The target is a bacterial ATPase.

Target sequence: MAFQGIQATKSYQQINNATPDEIFPLLCPVREKDWIDGWDYTMIFSKSGLVEKGCVFSTPHHGKEPTIWYVTQHDPEHYKVEFVRITPKEEVVRIYIVLEDNHNGSTTANITYEYTGLNDSKNKWIATELDKAFEKTMKGWEKAINHYLEYGEKLFE

Starting minibinder: ESVADLLEQLEILATWMRFYMTPAEYAEFLDWLRAQIEYILEHGGEDAEELLEALIEAVKAEIQIRRKRRLAARVARARRRRGRHHHRRRRER

Modelled complex:
Amino acid sequence: MAFQGIQATKSYQQINNATPDEIFPLLCPVREKDWIDGWDYTMIFSKSGLVEKGCVFSTPHHGKEPTIWYVTQHDPEHYKVEFVRITPKEEVVRIYIVLEDNHNGSTTANITYEYTGLNDSKNKWIATELDKAFEKTMKGWEKAINHYLEYGEKLFE
Amino acid sequence: ESVADLLEQLEILATWMRFYMTPAEYAEFLDWLRAQIEYILEHGGEDAEELLEALIEAVKAEIQIRRKRRLAARVARARRRRGRHHHRRRRER
């Protein structure tokens, strides 16, 4: 019997009290070290040393093989960025973010995560746990970036 | 690194500079950058790659300076807003 992955897409809108020009540069592994507590990464390939289309970086995964990230879109003019991250034997996640200027000093960030399970345990997690876990993750993300935008420092948790 | 690779790196970095400048400043920056590249390619000879690498480092440094300046200004605005809220509450008494 051949393995079949379960795939689910989750979306979230958040409000950031800053312009898209202030926020978009923060959506980069180099900059996430400034506002995400515990963020650790290794840049594997980047022509600029920053996030760009086609760059590759990794993040640690609980003492196992690292998660590999590939940037599939990076469009600063339209505030669009897309990552695909692969956690070997666990999951593939496509992450798409589009910023919209509210024209009042704030931004609506439209965030989409598409999860694909690579094993039965992750498939079960996607089917049963993802909704609550995604909401928690997005609220944490929103708190962290808005704290940084207001105080210029990382929110520690 | 080839000259072509270094020029591509500069193009990407120039795109990042837009986030840290007004449109007028950015136009002036692009004119300056183009002039620097043209001069290096025309007169740099065997040193062209080294000169482009130095130009890349100069642009990276300017990005960091402007990034820090922008953050400081944003934090200062936020502190003024918080101070204004506290002051308003006192006046209601």

Every structure here, and every gain or loss in binding, is computed rather than measured.

Problem. In the binder's first helix, Phe19 rests against target Asp21, Phe24, Pro25, Pro76 and Tyr79. What does Phe19→Tyr do?

Solution. Predicted binding is weaker, and the variant cannot be placed reliably. The added hydroxyl may be awkward to bury in this largely nonpolar patch.

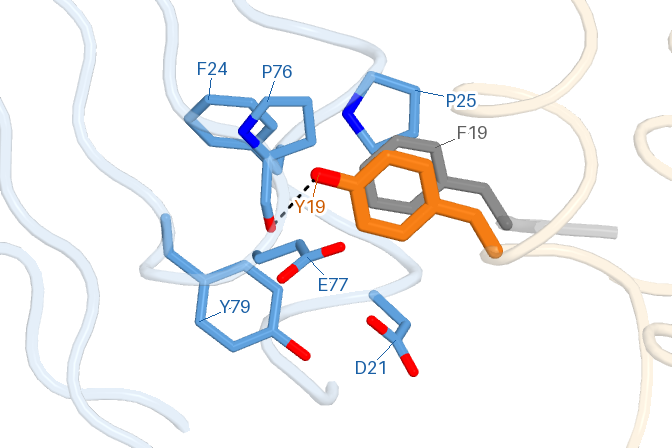
Phe19→Tyr, old side chain gray and new orange, with target Asp21, Phe24, Pro25, Pro76 and Tyr79 in blue. Each close-up shows one of several predicted models, with close polar atoms joined by dashes; some don't hold up in repeat predictions, and the text doesn't count them.

Problem. Arg77, in the binder's third helix, grazes target Glu22. How does Arg77→Met fare?

Solution. The swap is predicted to weaken binding greatly, leaving the binder's position uncertain. So slight a contact hardly explains this, though longer-range charge attraction may matter.

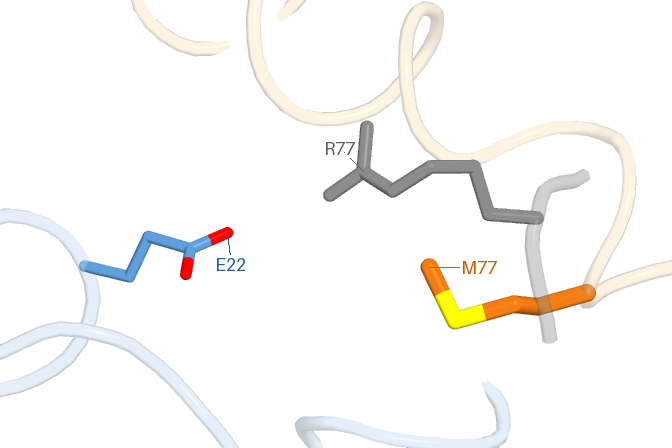
Arg77→Met, overlaid on the earlier pose, near target Glu22.

Problem. Binder Leu13 brushes target Ser48 and Leu50, while binder Arg18 forms a salt bridge with target Asp21 and a hydrogen bond to Pro76's backbone. What follows from Leu13→Trp with Arg18→Phe?

Solution. Predicted binding is much weaker, with no dependable structure. Lost polar bonds, added bulk or both could be responsible.

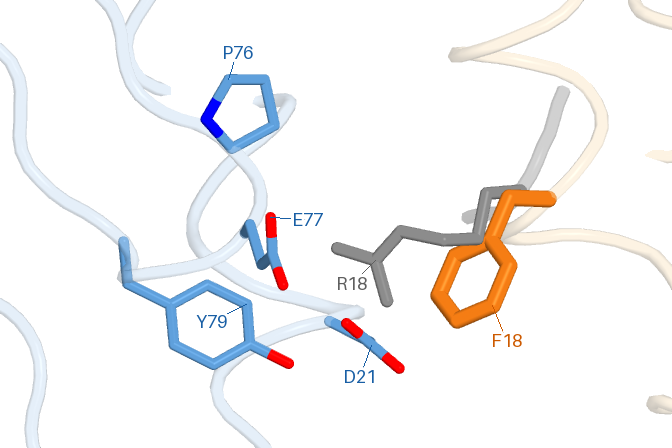
Arg18→Phe, overlaid on the earlier pose, with target Asp21 and Pro76.

Problem. Binder Arg82 pairs with target Glu150 and lies against Tyr151. What if Arg82→Ser accompanies Phe19→Leu, beside target Phe24?

Solution. The pair is predicted to weaken binding sharply, and the new contacts are unclear. An aromatic ring and a charge disappear together, so neither can be singled out.

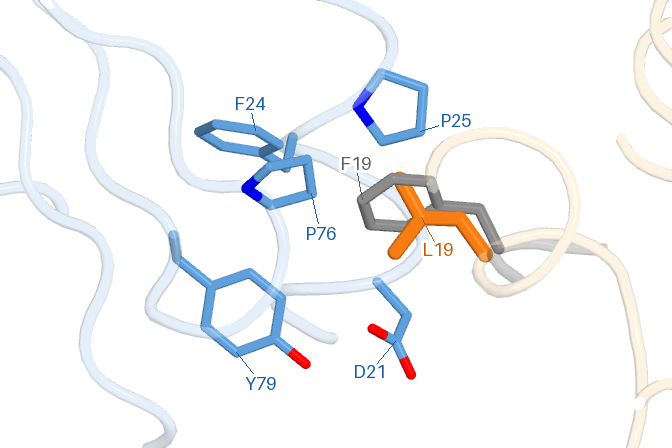
Phe19→Leu among target Phe24, Pro25, Pro76 and Tyr79.

Problem. How does the binder respond to Phe19→Met alone, where the ring meets target Phe24 and Pro25?

Solution. Much weaker binding is predicted, without a settled arrangement. A flexible chain probably cannot reproduce the ring's broad, flat surface.

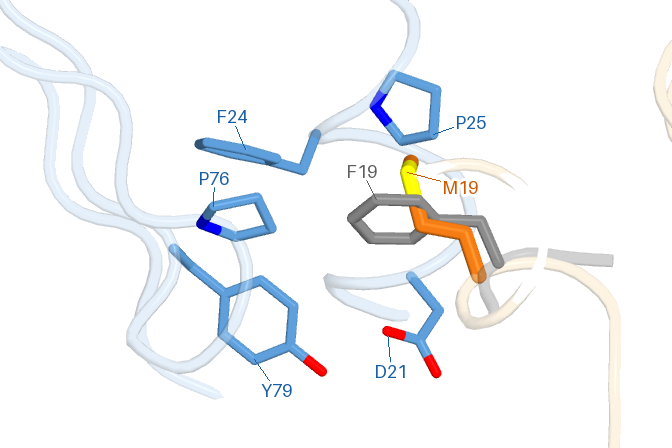
Phe19→Met, overlaid on the earlier pose, with target Phe24, Pro25 and Pro76.

Problem. What does Arg82→Leu do at the binder's contact with target Glu150 and Tyr151?

Solution. Predicted binding is far weaker, and the placement is doubtful. Leucine offers packing but no salt bridge, suggesting that the charge matters here.

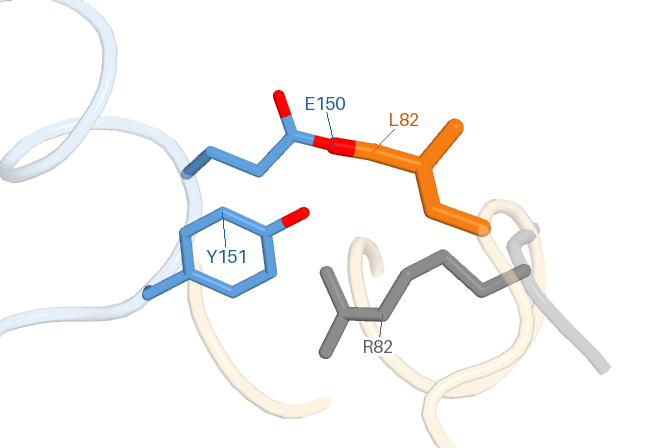
Arg82→Leu beside target Glu150 and Tyr151.

Problem. Binder Leu13 only skims target Ser48 and Leu50. What happens with Leu13→Lys?

Solution. This is predicted to weaken binding substantially. No trustworthy complex emerges, and the faint original contacts leave the size of the effect unexplained.

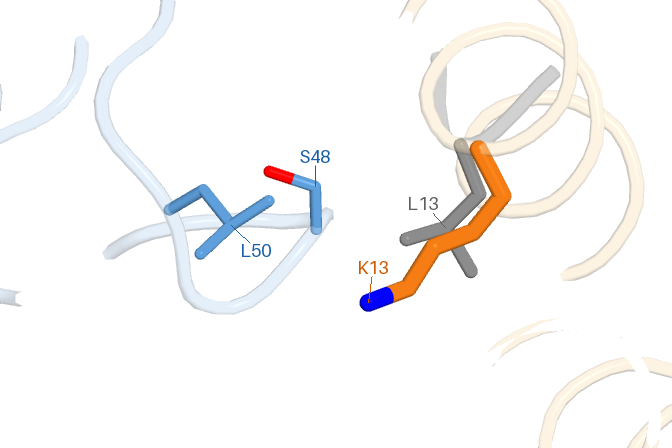
Leu13→Lys, overlaid on the earlier pose, near target Ser48 and Leu50.

Problem. Binder Tyr20 grazes target Pro25 and Arg31. Binder Arg74 pairs with target Glu22, touches Ala18 and Leu149, and hydrogen-bonds to the backbones of Asn17 and Leu149. What about Tyr20→Val with Arg74→Val?

Solution. Predicted binding is weaker, with the geometry unresolved. Valine cannot supply arginine's polar bonds, a plausible cause, though this trial does not separate the swaps.

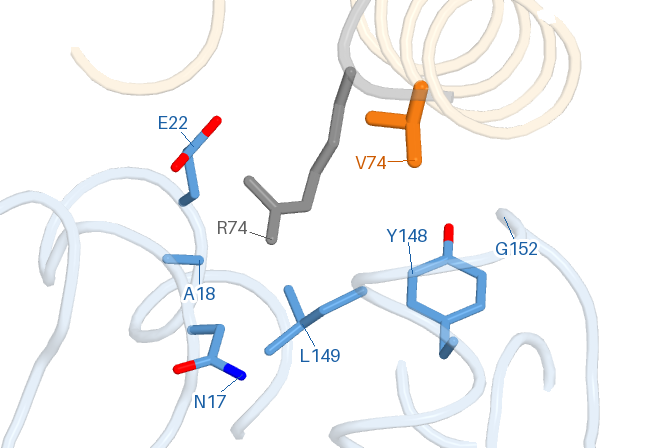
Arg74→Val with target Asn17, Ala18, Glu22 and Leu149.

Problem. Binder Phe19 reaches both Pro25 and Pro76 of the target. What comes of Phe19→Val?

Solution. The prediction is much weaker binding and no clear docking position. Valine is probably too short to span the patch.

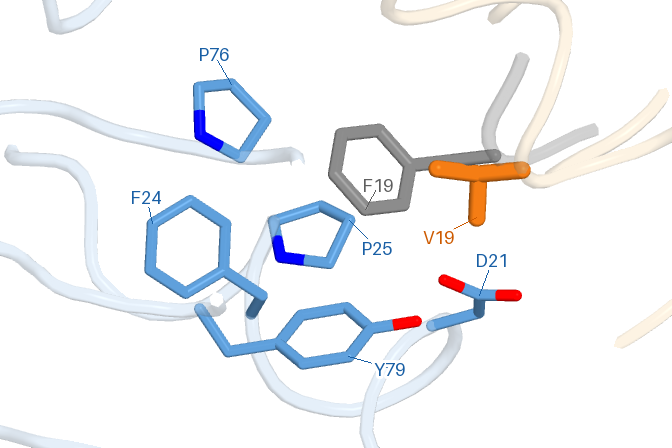
Phe19→Val among target Phe24, Pro25, Pro76 and Tyr79.

Problem. Binder Arg18 and Arg74 form salt bridges with target Asp21 and Glu22, respectively. How does Arg18→Gln with Arg74→Gln fare?

Solution. Predicted binding is far weaker, so the start remains the best design so far. The contacts are uncertain, but neutral glutamines likely suit these acidic neighbours poorly at one or both positions.

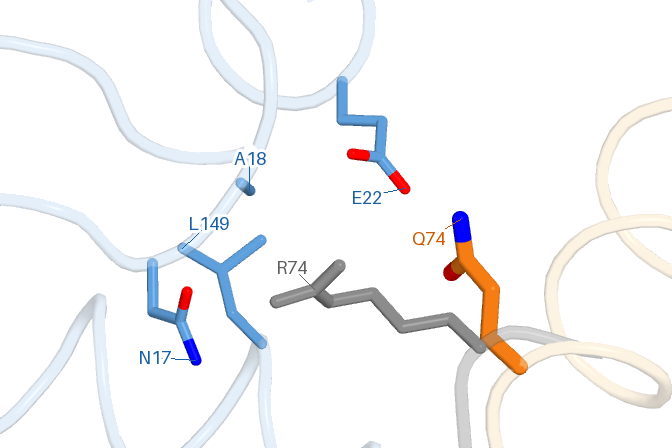
Arg74→Gln, overlaid on the earlier pose, with target Asn17, Glu22 and Leu149.

Problem. Gln64, in the binder's third helix, makes no lasting contact with the target. What does Gln64→Glu do?

Solution. Predicted binding is much stronger, and the swap is kept. Glu64 forms a salt bridge with target Arg31, perhaps offsetting repulsion between that residue and binder Arg67. Farther along, binder Arg81 gains a bridge to target Glu150.

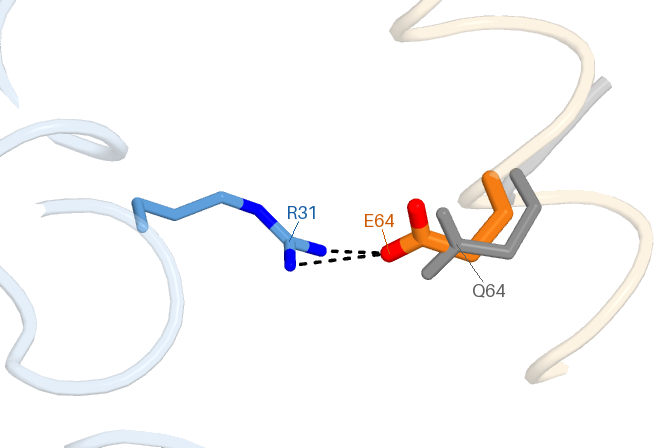
Gln64→Glu beside target Arg31.

Problem. In the best design so far, Tyr20 rests on target Pro25, while binder Arg70 touches target Glu22 and hydrogen-bonds to Asp21's backbone. What follows from Tyr20→Val with Arg70→Lys?

Solution. Together they are predicted to strengthen binding, and both carry forward. Neither new residue touches the target consistently, so the contacts do not explain the gain.

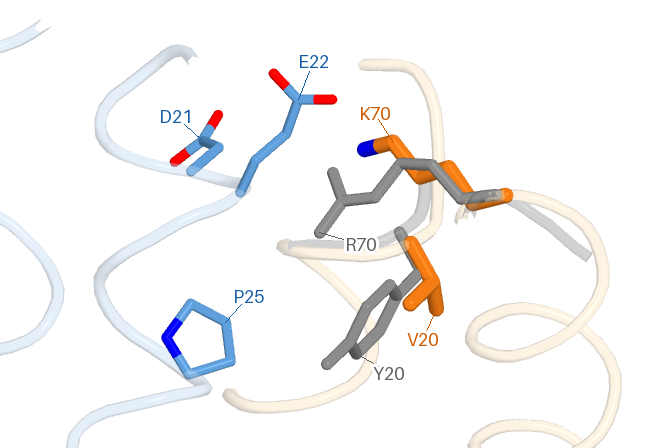
Arg70→Lys and Tyr20→Val with target Asp21, Glu22 and Pro25.

Problem. Val75, in the binder's third helix, sits against target Tyr151. How does Val75→His fare?

Solution. Predicted binding is much weaker. His75 touches target Gly152 and hydrogen-bonds to its backbone, while binder Ala78 takes over against Tyr151. Binder Arg74 loses target Asn17 and Ala18, and binder Arg82 loses its bridge to target Glu150. The larger, polar ring may shift the helix.

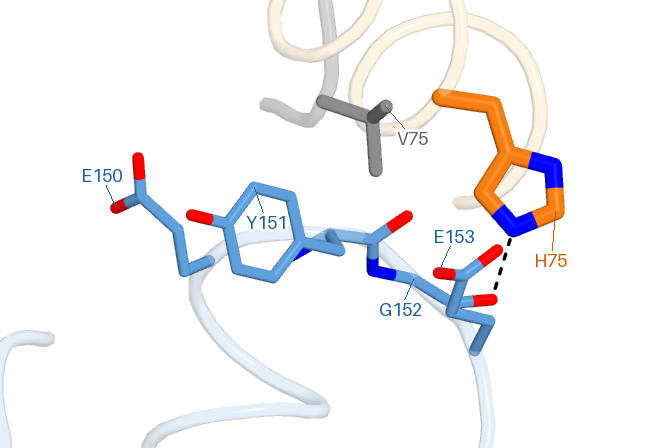
Val75→His with target Glu150, Tyr151 and Gly152.

Problem. Binder Arg74 engages target Asn17, Ala18, Glu22 and Leu149, and binder Val75 meets target Tyr151. What about Arg74→Lys with Val75→Ile?

Solution. Weaker binding is predicted. Lys74 keeps those neighbours but lacks the Glu22 salt bridge, and Ile75 touches target Gly152 as well as Tyr151. Binder Arg67 loses its bridge to target Asp34, and binder Leu71 leaves Gly152. The lost bridges may account for the result, though either swap could be responsible.

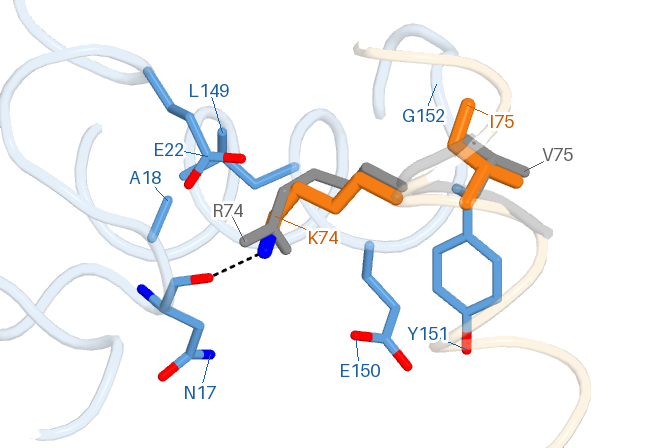
Arg74→Lys and Val75→Ile with target Asn17, Glu22, Tyr151 and Gly152.

Problem. Binder Val20 has no regular partner on the target. What does reverting it, Val20→Tyr, do?

Solution. The reversal is predicted to strengthen binding and is kept. Tyr20 merely brushes target Pro25, so the benefit may come from tyrosine suiting a helix better than valine. This also implies that Arg70→Lys drove the earlier paired gain.

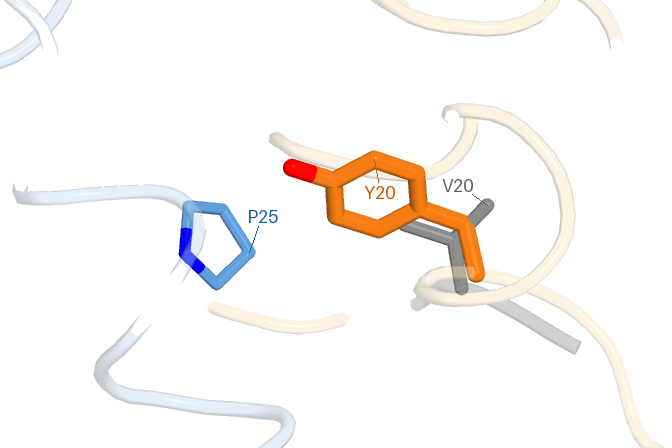
Val20→Tyr near target Pro25.

Problem. Binder Phe19 now lies against target Asp21, Phe24, Pro25 and Pro76. What happens with Phe19→Trp?

Solution. Predicted binding is weaker. Trp19 keeps these contacts and adds target Tyr79, but binder Arg18 loses its salt bridge to Asp21. The bigger ring may crowd that neighbouring pair.

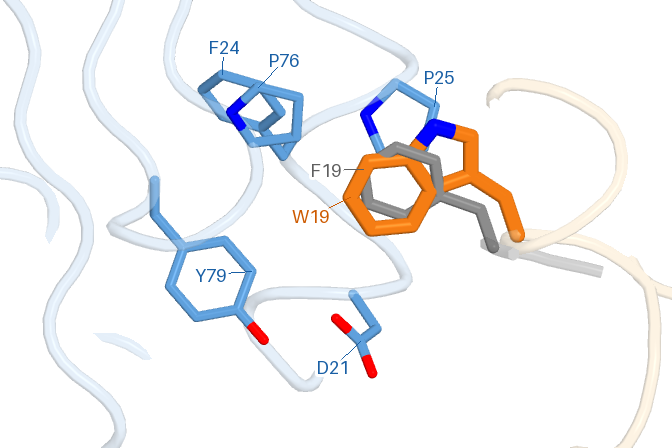
Phe19→Trp among target Asp21, Phe24, Pro25, Pro76 and Tyr79.

Problem. What does Val75→Ser do where the binder meets target Tyr151?

Solution. It is predicted to weaken binding greatly. Ser75 scarcely reaches target Tyr151 and Gly152. Binder Ala78 settles against Tyr151 and binder Trp16 gains a hydrogen bond to target Val51's backbone, but binder Arg74 and Arg82 suffer the same losses as with histidine. Valine's compact, nonpolar shape seems to keep this helix seated.

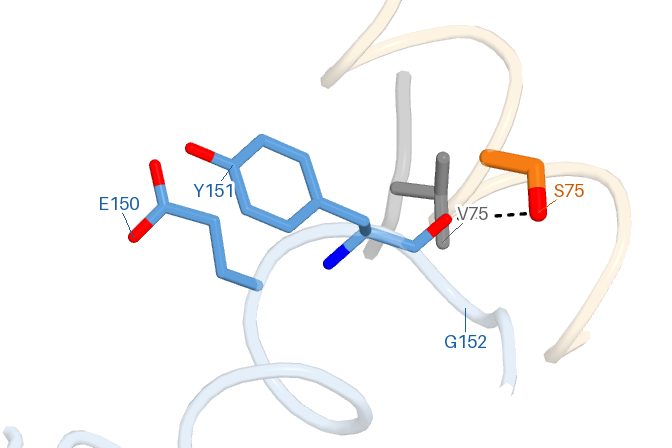
Val75→Ser with target Glu150, Tyr151 and Gly152.

Problem. Trp16, in the binder's first helix, nestles among target Pro25, Leu50, Val51 and His74. What comes of Trp16→Ser?

Solution. Predicted binding is far weaker. Ser16 only grazes Leu50, binder Arg18 loses its hydrogen bond to target Pro76, and binder Glu64 its bridge to target Arg31. Removing the large ring probably leaves a gap that loosens the wider interface.

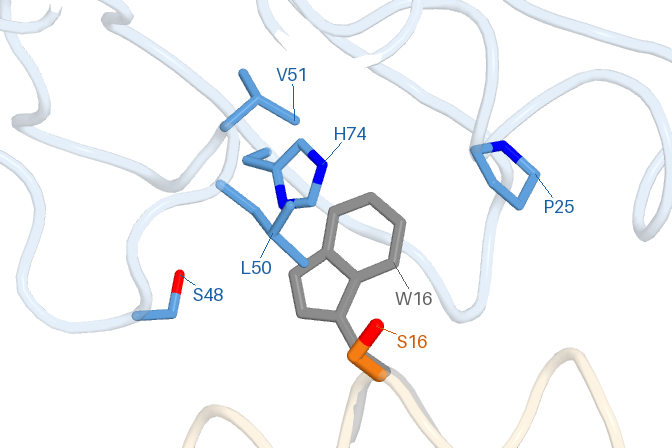
Trp16→Ser with target Pro25, Leu50, Val51 and His74.

The best design overall carries Gln64→Glu and Arg70→Lys, and its predicted binding is much stronger than the start's.

Final sequence: ESVADLLEQLEILATWMRFYMTPAEYAEFLDWLRAQIEYILEHGGEDAEELLEALIEAVKAEIEIRRKRKLAARVARARRRRGRHHHRRRRER

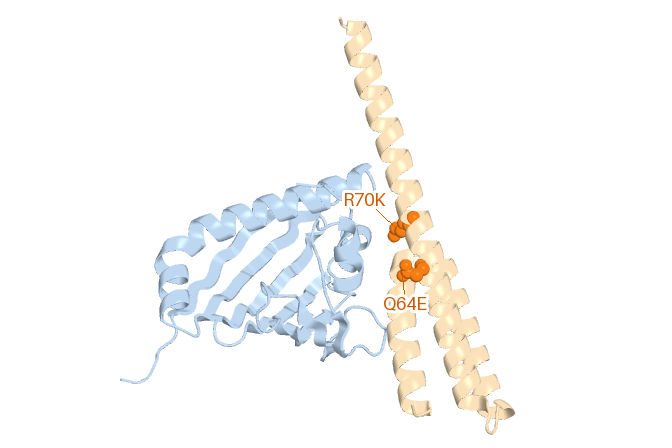
The final complex, target pale blue and binder pale orange, with the changed side chains Glu64 and Lys70 as orange spheres.

The predictions favor a binder whose first and third helices combine fitted nonpolar side chains with complementary charges. Packing calls for a large ring at binder position 16, phenylalanine at 19 and compact valine at 75. Binder arginines at 18, 74 and 82 suit target Asp21, Glu22 and Glu150, respectively, although 18 and 74 are tested only in paired swaps. Glutamate at binder position 64, facing target Arg31, gives the clearest predicted gain.

The predictions also favor binder Leu13, Tyr20, Lys70 and Arg77, despite their sparse contacts. They argue against removing positive charge near the target's acidic residues, resizing binder Phe19, or accepting a new contact at the cost of an established salt bridge.